Mutating a minibinder against 5-hydroxyisourate hydrolase

A tyrosine in the C-terminal tail of the target, 5-hydroxyisourate hydrolase, marked the site studied here. Around it lay histidines, leucines, arginines and a short stretch of alanine and glycine.

Target sequence: MITTHVLDTAAGRPGKQIAIELERDVGGSWHPVGRGTTDDDGRLRTLTPAGPVEPGTYRIRFATGAYLAALGQTGFFPVVEIQFTVDDGAQHYHVPLLLSPYGYSTYRGS

Starting binder, 68 residues: SNLFARLNPANQAALRARHRRFMKGLRIEREFMKGELSEGEAQALLRQMRETFFGAMRKEMKKLLAQQ

In silico complex, binder last:
């Protein structure tokens, strides 16, 4: 399964109520896999159902501009889009967004 | 100097809550890192997160003191 977590690292708060969309590349087109909004802990635990996912190239999109605007901030990142590869769909893929005012980080966890 | 100690109780409570939320988020990510990142890679990311947070906290404390 694929999970994510948004941490607003400079503010020291979870990135809550951030819209997230997950898609998979199928024949050169992005097909929807899952979507939702982050909870009070900045997590979206239901991005995919429990269990295996299809192998392939995925794209996760975070509506960071709307998040920052709701906090009264001018957003440098209107959308953060991260592409990643799933080779073994039976594994757990954790793809977080560690968000700062002028930068962000991600990594693969499990 | 000890900027935190100079804040009023309401501001101290708010910043303690922010610190608790940050530490919870950091612990969550640290657990996920153990499965994939080397110890050195994990420590570098965790250090970056802490430096960004505590740098921003210091700025916020100065701002709050100026408002008191």
């Amino acid at each position: 399964m694929i999970t994510t977590h948004v941490l607003d690292t400079a503010a020291g708060r979870p990135g809550k109520q951030i819209a997230i969309e997950l898609e998979r590349d199928v024949g050169g087109s992005w097909h929807p896999v899952g979507r939702g909004t982050t909870d009070d802990d900045g997590r979206l635990r239901t991005l995919t159902p429990a269990g295996p996912v299809e192998p392939g190239t995925y794209r996760i999109r975070f509506a960071t501009g709307a998040y920052l605007a709701a906090l009264g901030q001018t957003g440098f990142f209107p959308v953060v889009e991260i592409q990643f590869t799933v080779d073994d769909g039976a594994q757990h893929y954790h793809v977080p967004l560690l968000l700062s005012p002028y930068g962000y980080s991600t990594y693969r966890g499990s | 100097s000890n900027l935190f100690a100079r804040l009023n109780p309401a501001n101290q409570a708010a910043l303690r809550a922010r610190h608790r939320r940050f530490m919870k988020g950091l612990r969550i990510e640290r657990e996920f890192m153990k499965g994939e990142l080397s110890e050195g890679e994990a420590q570098a990311l965790l250090r970056q997160m802490r430096e960004t947070f505590f740098g921003a906290m210091r700025k916020e404390m100065k701002k709050l003191l100026a408002q008191q």

All structures and outcomes were computed predictions, with nothing measured at the bench. Each design carried one mutation and was compared with the template, the best design up to that point.

Phe53Tyr, in the binder's third helix, was predicted to weaken binding. Phenylalanine had rested against target Ala11 and Gly12, whereas tyrosine kept only Gly12, and binder Gln48 lost its hydrogen bond to target Ser105. The added hydroxyl may have been a poor match for this nonpolar patch.

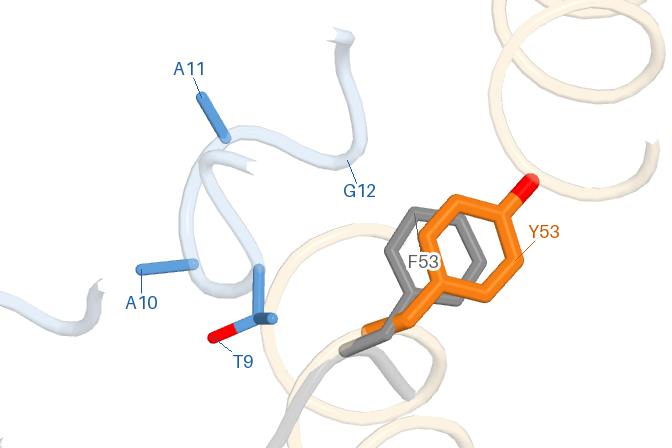
Phe53Tyr, with the old side chain in gray, the new one in orange, and target Thr9 to Gly12 in blue. Each close-up shows one of several predicted models, with close polar atoms joined by dashes; a bond that most other predictions lack is treated as absent in the text.

Phe32Leu, in the second helix, was predicted to be harmless but offered no gain and was not kept. Leucine retained the contact with target His94 and the backbone hydrogen bond with Ser110, while trading His92 for Tyr107. That trade perhaps offset contacts lost by binder Ile28 and Glu29.

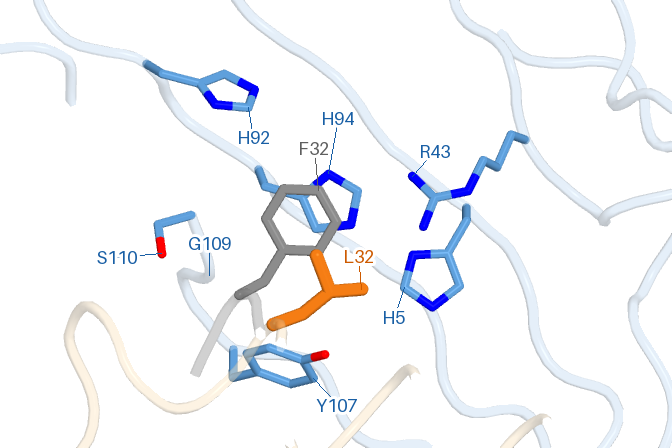
Phe32Leu among target His92, His94, Tyr107 and Ser110.

With Phe53Gln, the modelled interaction became much weaker. Glutamine hydrogen-bonded to the backbone of target Gly12 but gave up Ala11. Both replacements at this position had added polarity and lost that alanine, suggesting a preference for a purely nonpolar ring.

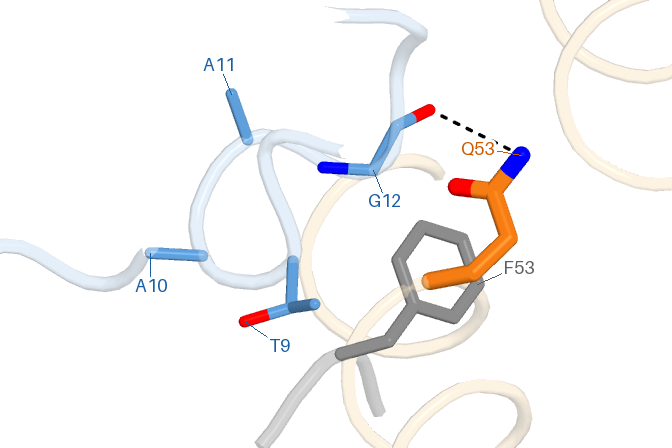
Phe53Gln beside target Ala11 and Gly12.

Gly25Leu, in the second helix, was predicted to strengthen binding. Glycine had only grazed target His5 and Leu7, while leucine lay against Arg13 and Pro14. Filling this space, with a residue that also favors helices, probably outweighed the contacts lost by binder Ile28 and Glu29. This design became the template.

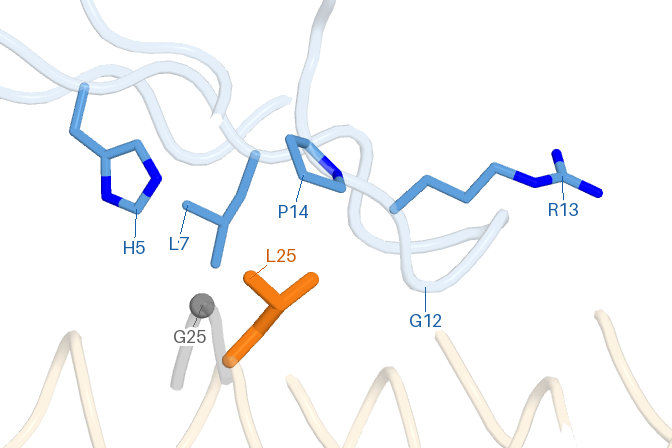
Gly25Leu with target His5, Leu7, Arg13 and Pro14.

Leu45Ile, in the third helix, left predicted binding about the same and was not adopted. Either isomer offered a hydrophobic surface to target Tyr107. The hydrogen bond from binder Gln48 to target Ser105 disappeared at no evident cost.

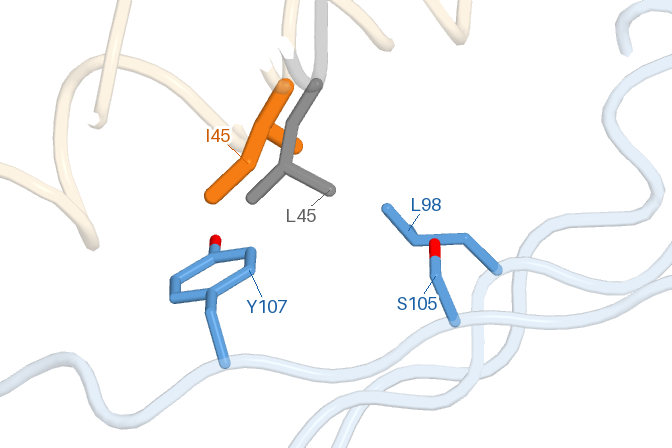
Leu45Ile near target Leu98, Ser105 and Tyr107.

Glu29Tyr, in the second helix, was expected to reduce affinity sharply. The glutamate side chain had hydrogen-bonded to target His5 and Tyr107. Tyrosine lost those bonds, although it touched His5, Leu7 and Leu98, bonded to the Leu7 backbone and kept a backbone bond with Tyr107. A phenol apparently could not replace the compact carboxylate as an acceptor.

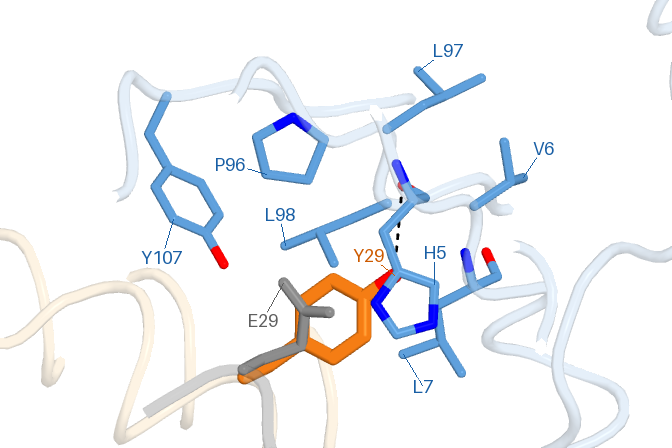
Glu29Tyr facing target His5, Leu7, Leu98 and Tyr107.

Arg18Trp, earlier in the same helix, ranked far lower than the template. Arginine had donated hydrogen bonds to the backbone of target Ala10 and Ala11. Tryptophan held only Ala11, which binder Phe53 no longer touched. The rigid indole was probably less able to reach backbone carbonyls than a guanidinium on a flexible chain.

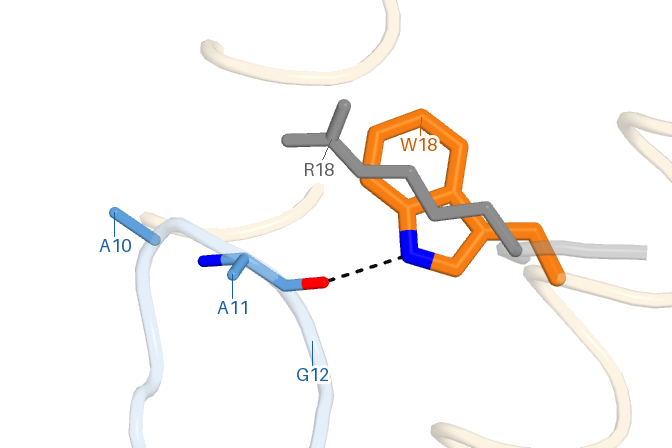
Arg18Trp alongside target Ala10, Ala11 and Gly12.

Ala56Met, in the third helix, was predicted to be harmful. Methionine met target Ala10, just as alanine had, so the extra bulk found no new partner. Binder Arg18 also came close to target Arg13, and repulsion between them may have contributed.

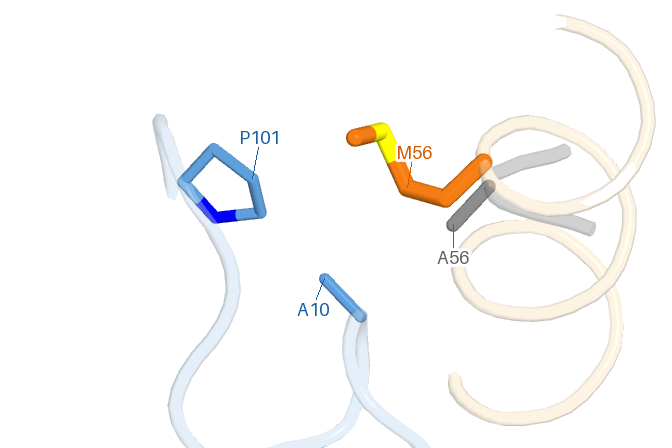
Ala56Met near target Ala10 and Pro101.

Arg21Gln, in the second helix, was predicted to weaken binding greatly. Arginine had hydrogen-bonded to the backbone of target Gly12 and lain along Arg13, but the shorter glutamine hardly reached the surface. Those contacts seemed to be worth more than relief from the neighboring positive charge.

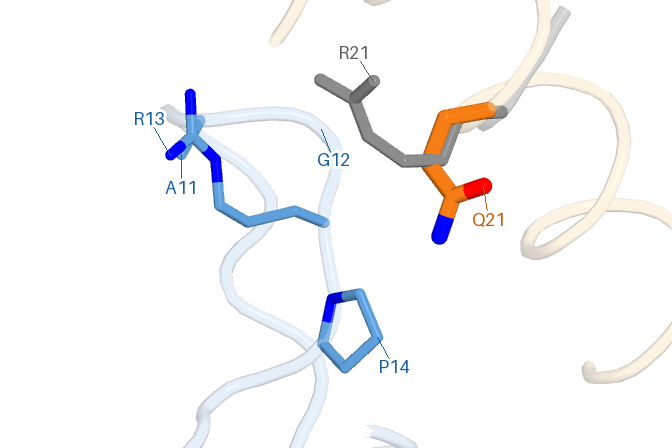
Arg21Gln with target Gly12, Arg13 and Pro14.

Arg21Phe also ranked far lower. This design could not be placed reliably on the target, so its contacts were unknown. A phenyl ring, however, has no donor to replace arginine's hydrogen bond to target Gly12.

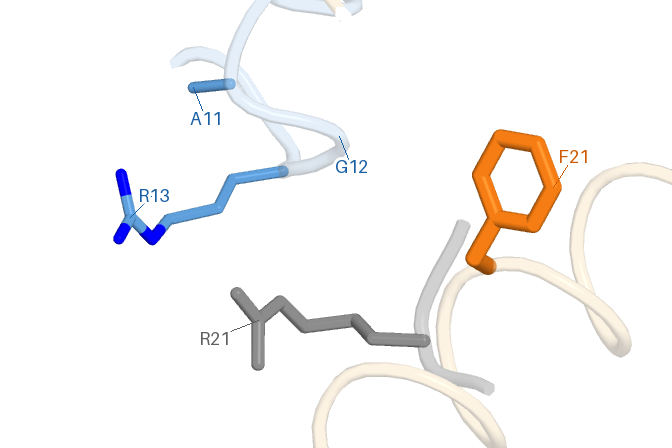
Arg21Phe overlaid on the template's pose, beside target Ala11, Gly12 and Arg13.

For Arg21Trp, the expected loss of affinity was again large, and the binding arrangement was uncertain. Taken together, the replacements suggested that position 21 needed arginine's combination of reach, flexibility and hydrogen-bond donors to engage the backbone of target Gly12.

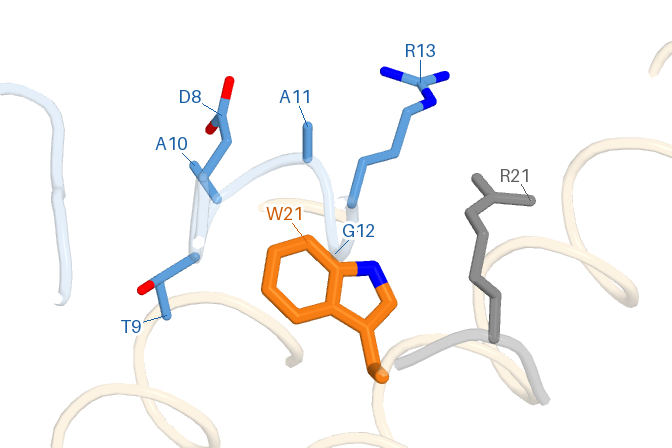
Arg21Trp superimposed on the template's pose, with target Asp8 to Arg13.

Arg18Val made the modelled interaction much weaker. The short, branched side chain lost the hydrogen bonds to target Ala10 and Ala11 and only skimmed Ala11 and Gly12. As with tryptophan, a poorer hold on the target backbone was the likely cause.

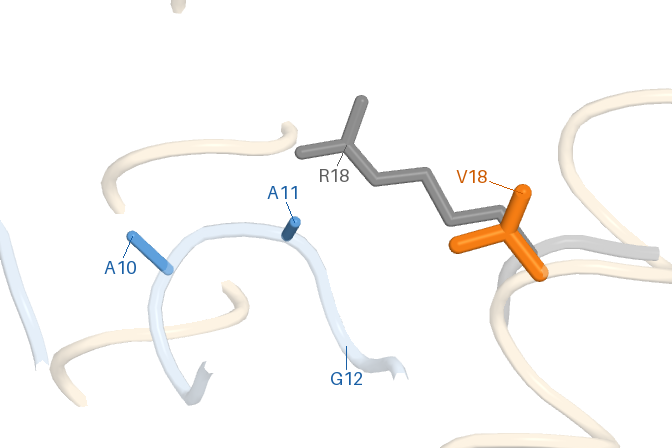
Arg18Val opposite target Ala10, Ala11 and Gly12.

Leu25Lys was predicted to be very harmful. Leucine had fitted against target Arg13 and Pro14, but no dependable complex emerged with lysine. Putting a positive charge in place of a hydrophobic contact beside that arginine was a plausible, though unconfirmed, explanation.

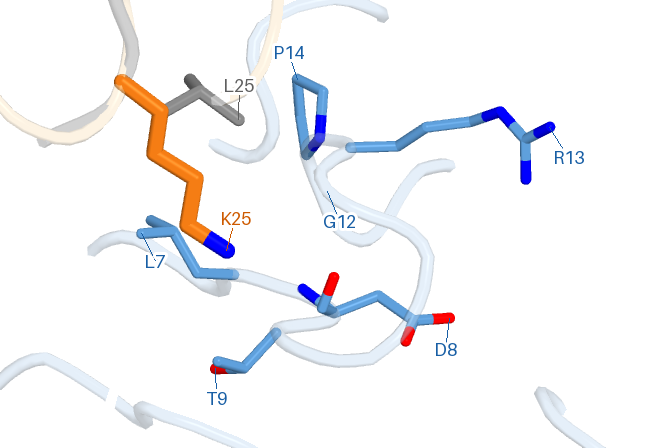
Leu25Lys laid onto the template's pose, near target Leu7, Arg13 and Pro14.

Met49Asn, in the third helix, ranked far below the template. Methionine had covered target Thr9 and Leu98, while the asparagine design gave no trustworthy placement. A short polar amide presumably could not stand in for a long nonpolar chain there.

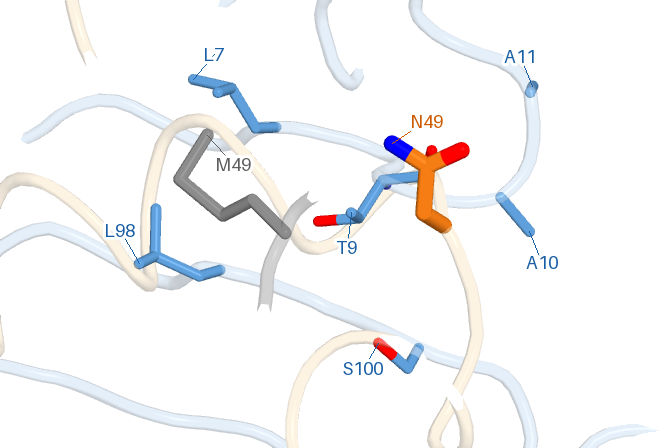
Met49Asn set onto the template's pose, with target Leu7, Thr9 and Leu98.

Glu36Phe, in the loop between the second and third helices, was expected to enhance affinity. Glutamate had touched target Arg108, Gly109 and Ser110, with a salt bridge to Arg108 and a hydrogen bond to Ser110. Phenylalanine simply leaned on Arg108, possibly benefiting from the attraction between aromatic rings and cations. Elsewhere, binder Lys34 gained a backbone hydrogen bond to target Ser110, and binder Glu29 settled against target His5 and Tyr107 while losing its backbone bond to the latter. The benefit may therefore have been partly indirect. This design, which retained Leu25, became the template.

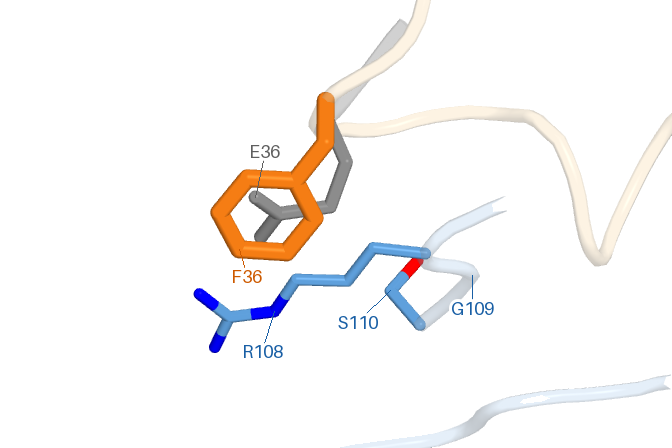
Glu36Phe beside target Arg108, Gly109 and Ser110.

Arg47Met, in the third helix, was predicted to be neutral and was not carried forward. Neither side chain made lasting contact with the target, which probably explained why removing the charge mattered so little.

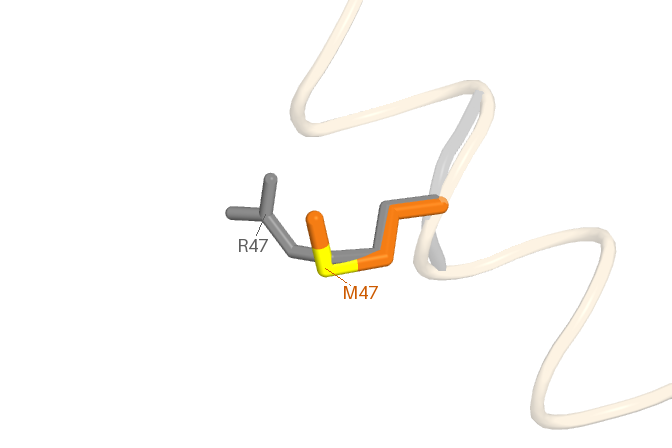
Arg47Met, with no target residue near enough to be drawn.

Leu37Trp, in the loop, was predicted to weaken binding. Both residues contacted target Tyr107. Binder Phe36 and Leu45 gained contacts, but binder Met49 parted from target Leu7, and binder Thr52 lost a hydrogen bond to target Ser100. The larger ring may have shifted the third helix.

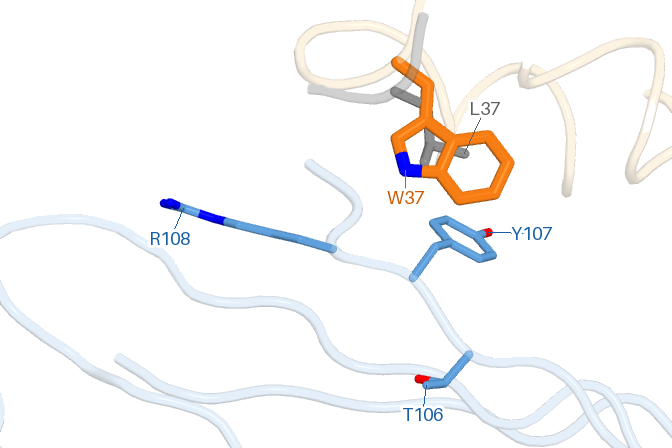
Leu37Trp next to target Thr106, Tyr107 and Arg108.

Lys34Arg, also in the loop, ranked about level with the template, which stayed unchanged. The hydrogen bond to target Ser110 persisted, as was reasonable for a backbone interaction and a swap between similar side chains.

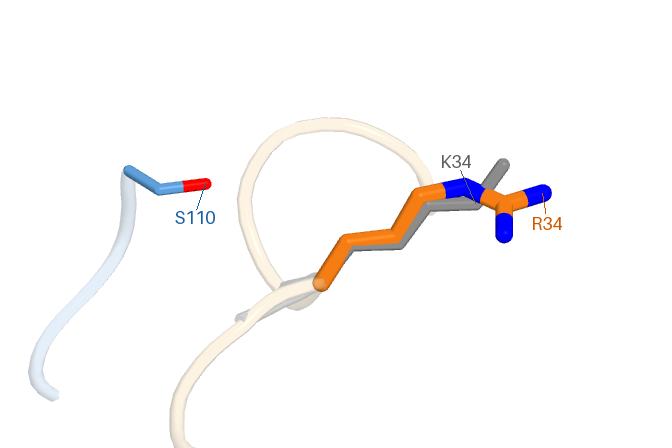
Lys34Arg with target Ser110.

Leu25Ile was expected to reduce affinity. In this template leucine touched target Leu7, Arg13 and Pro14, and isoleucine lost Pro14. Binder Phe36 gained target Ser110, but binder Glu29 no longer pressed against target His5, and binder Thr52 lost its bond to target Ser100. Branching closer to the backbone seemed to fit this surface less well.

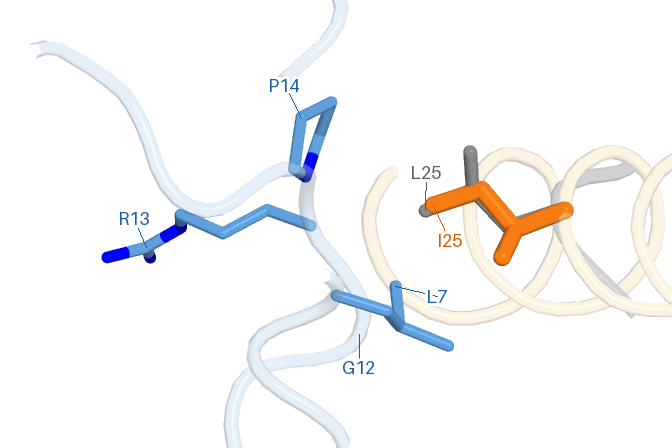
Leu25Ile among target Leu7, Gly12, Arg13 and Pro14.

The best design overall carried Gly25Leu and Glu36Phe. It ranked far higher than the starting binder, and its interface was predicted with confidence.

Final sequence: SNLFARLNPANQAALRARHRRFMKLLRIEREFMKGFLSEGEAQALLRQMRETFFGAMRKEMKKLLAQQ

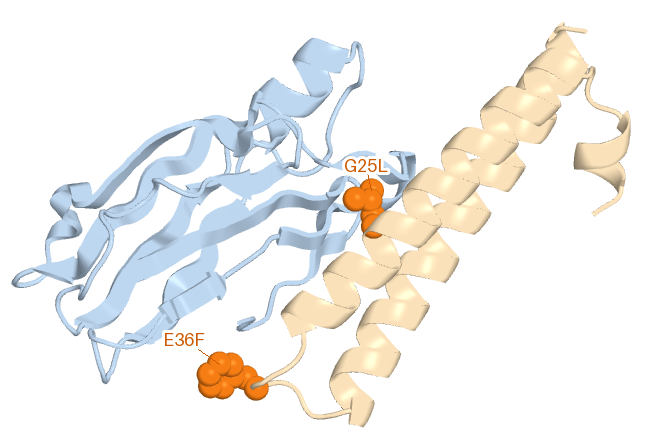
The whole final complex, with the target in pale blue, the binder in pale orange, and binder Leu25 and Phe36 as orange spheres.

For this target, the predictions favored polar anchors set among hydrophobic contacts. Binder Arg18 and Arg21 supplied long hydrogen-bond donors for the target backbone from Ala10 to Gly12, and binder Glu29 supplied a carboxylate for target His5 and Tyr107. The preferred nonpolar binder residues were Leu25 against target Leu7, Arg13 and Pro14, Met49 over target Leu7, Thr9 and Leu98, Phe53 on target Ala11 and Gly12, and Phe36 beside target Arg108. Binder Phe32, Met33, Leu37 and Leu45 gathered around target Tyr107.

Conservative mutations at binder positions 32, 34 and 45 were predicted to be harmless, as was methionine at 47, outside the interface. The predictions disfavored replacing the polar anchors, adding polarity or charge at 25, 49 or 53, moving the branch point at 25, and enlarging the side chains at 37 or 56.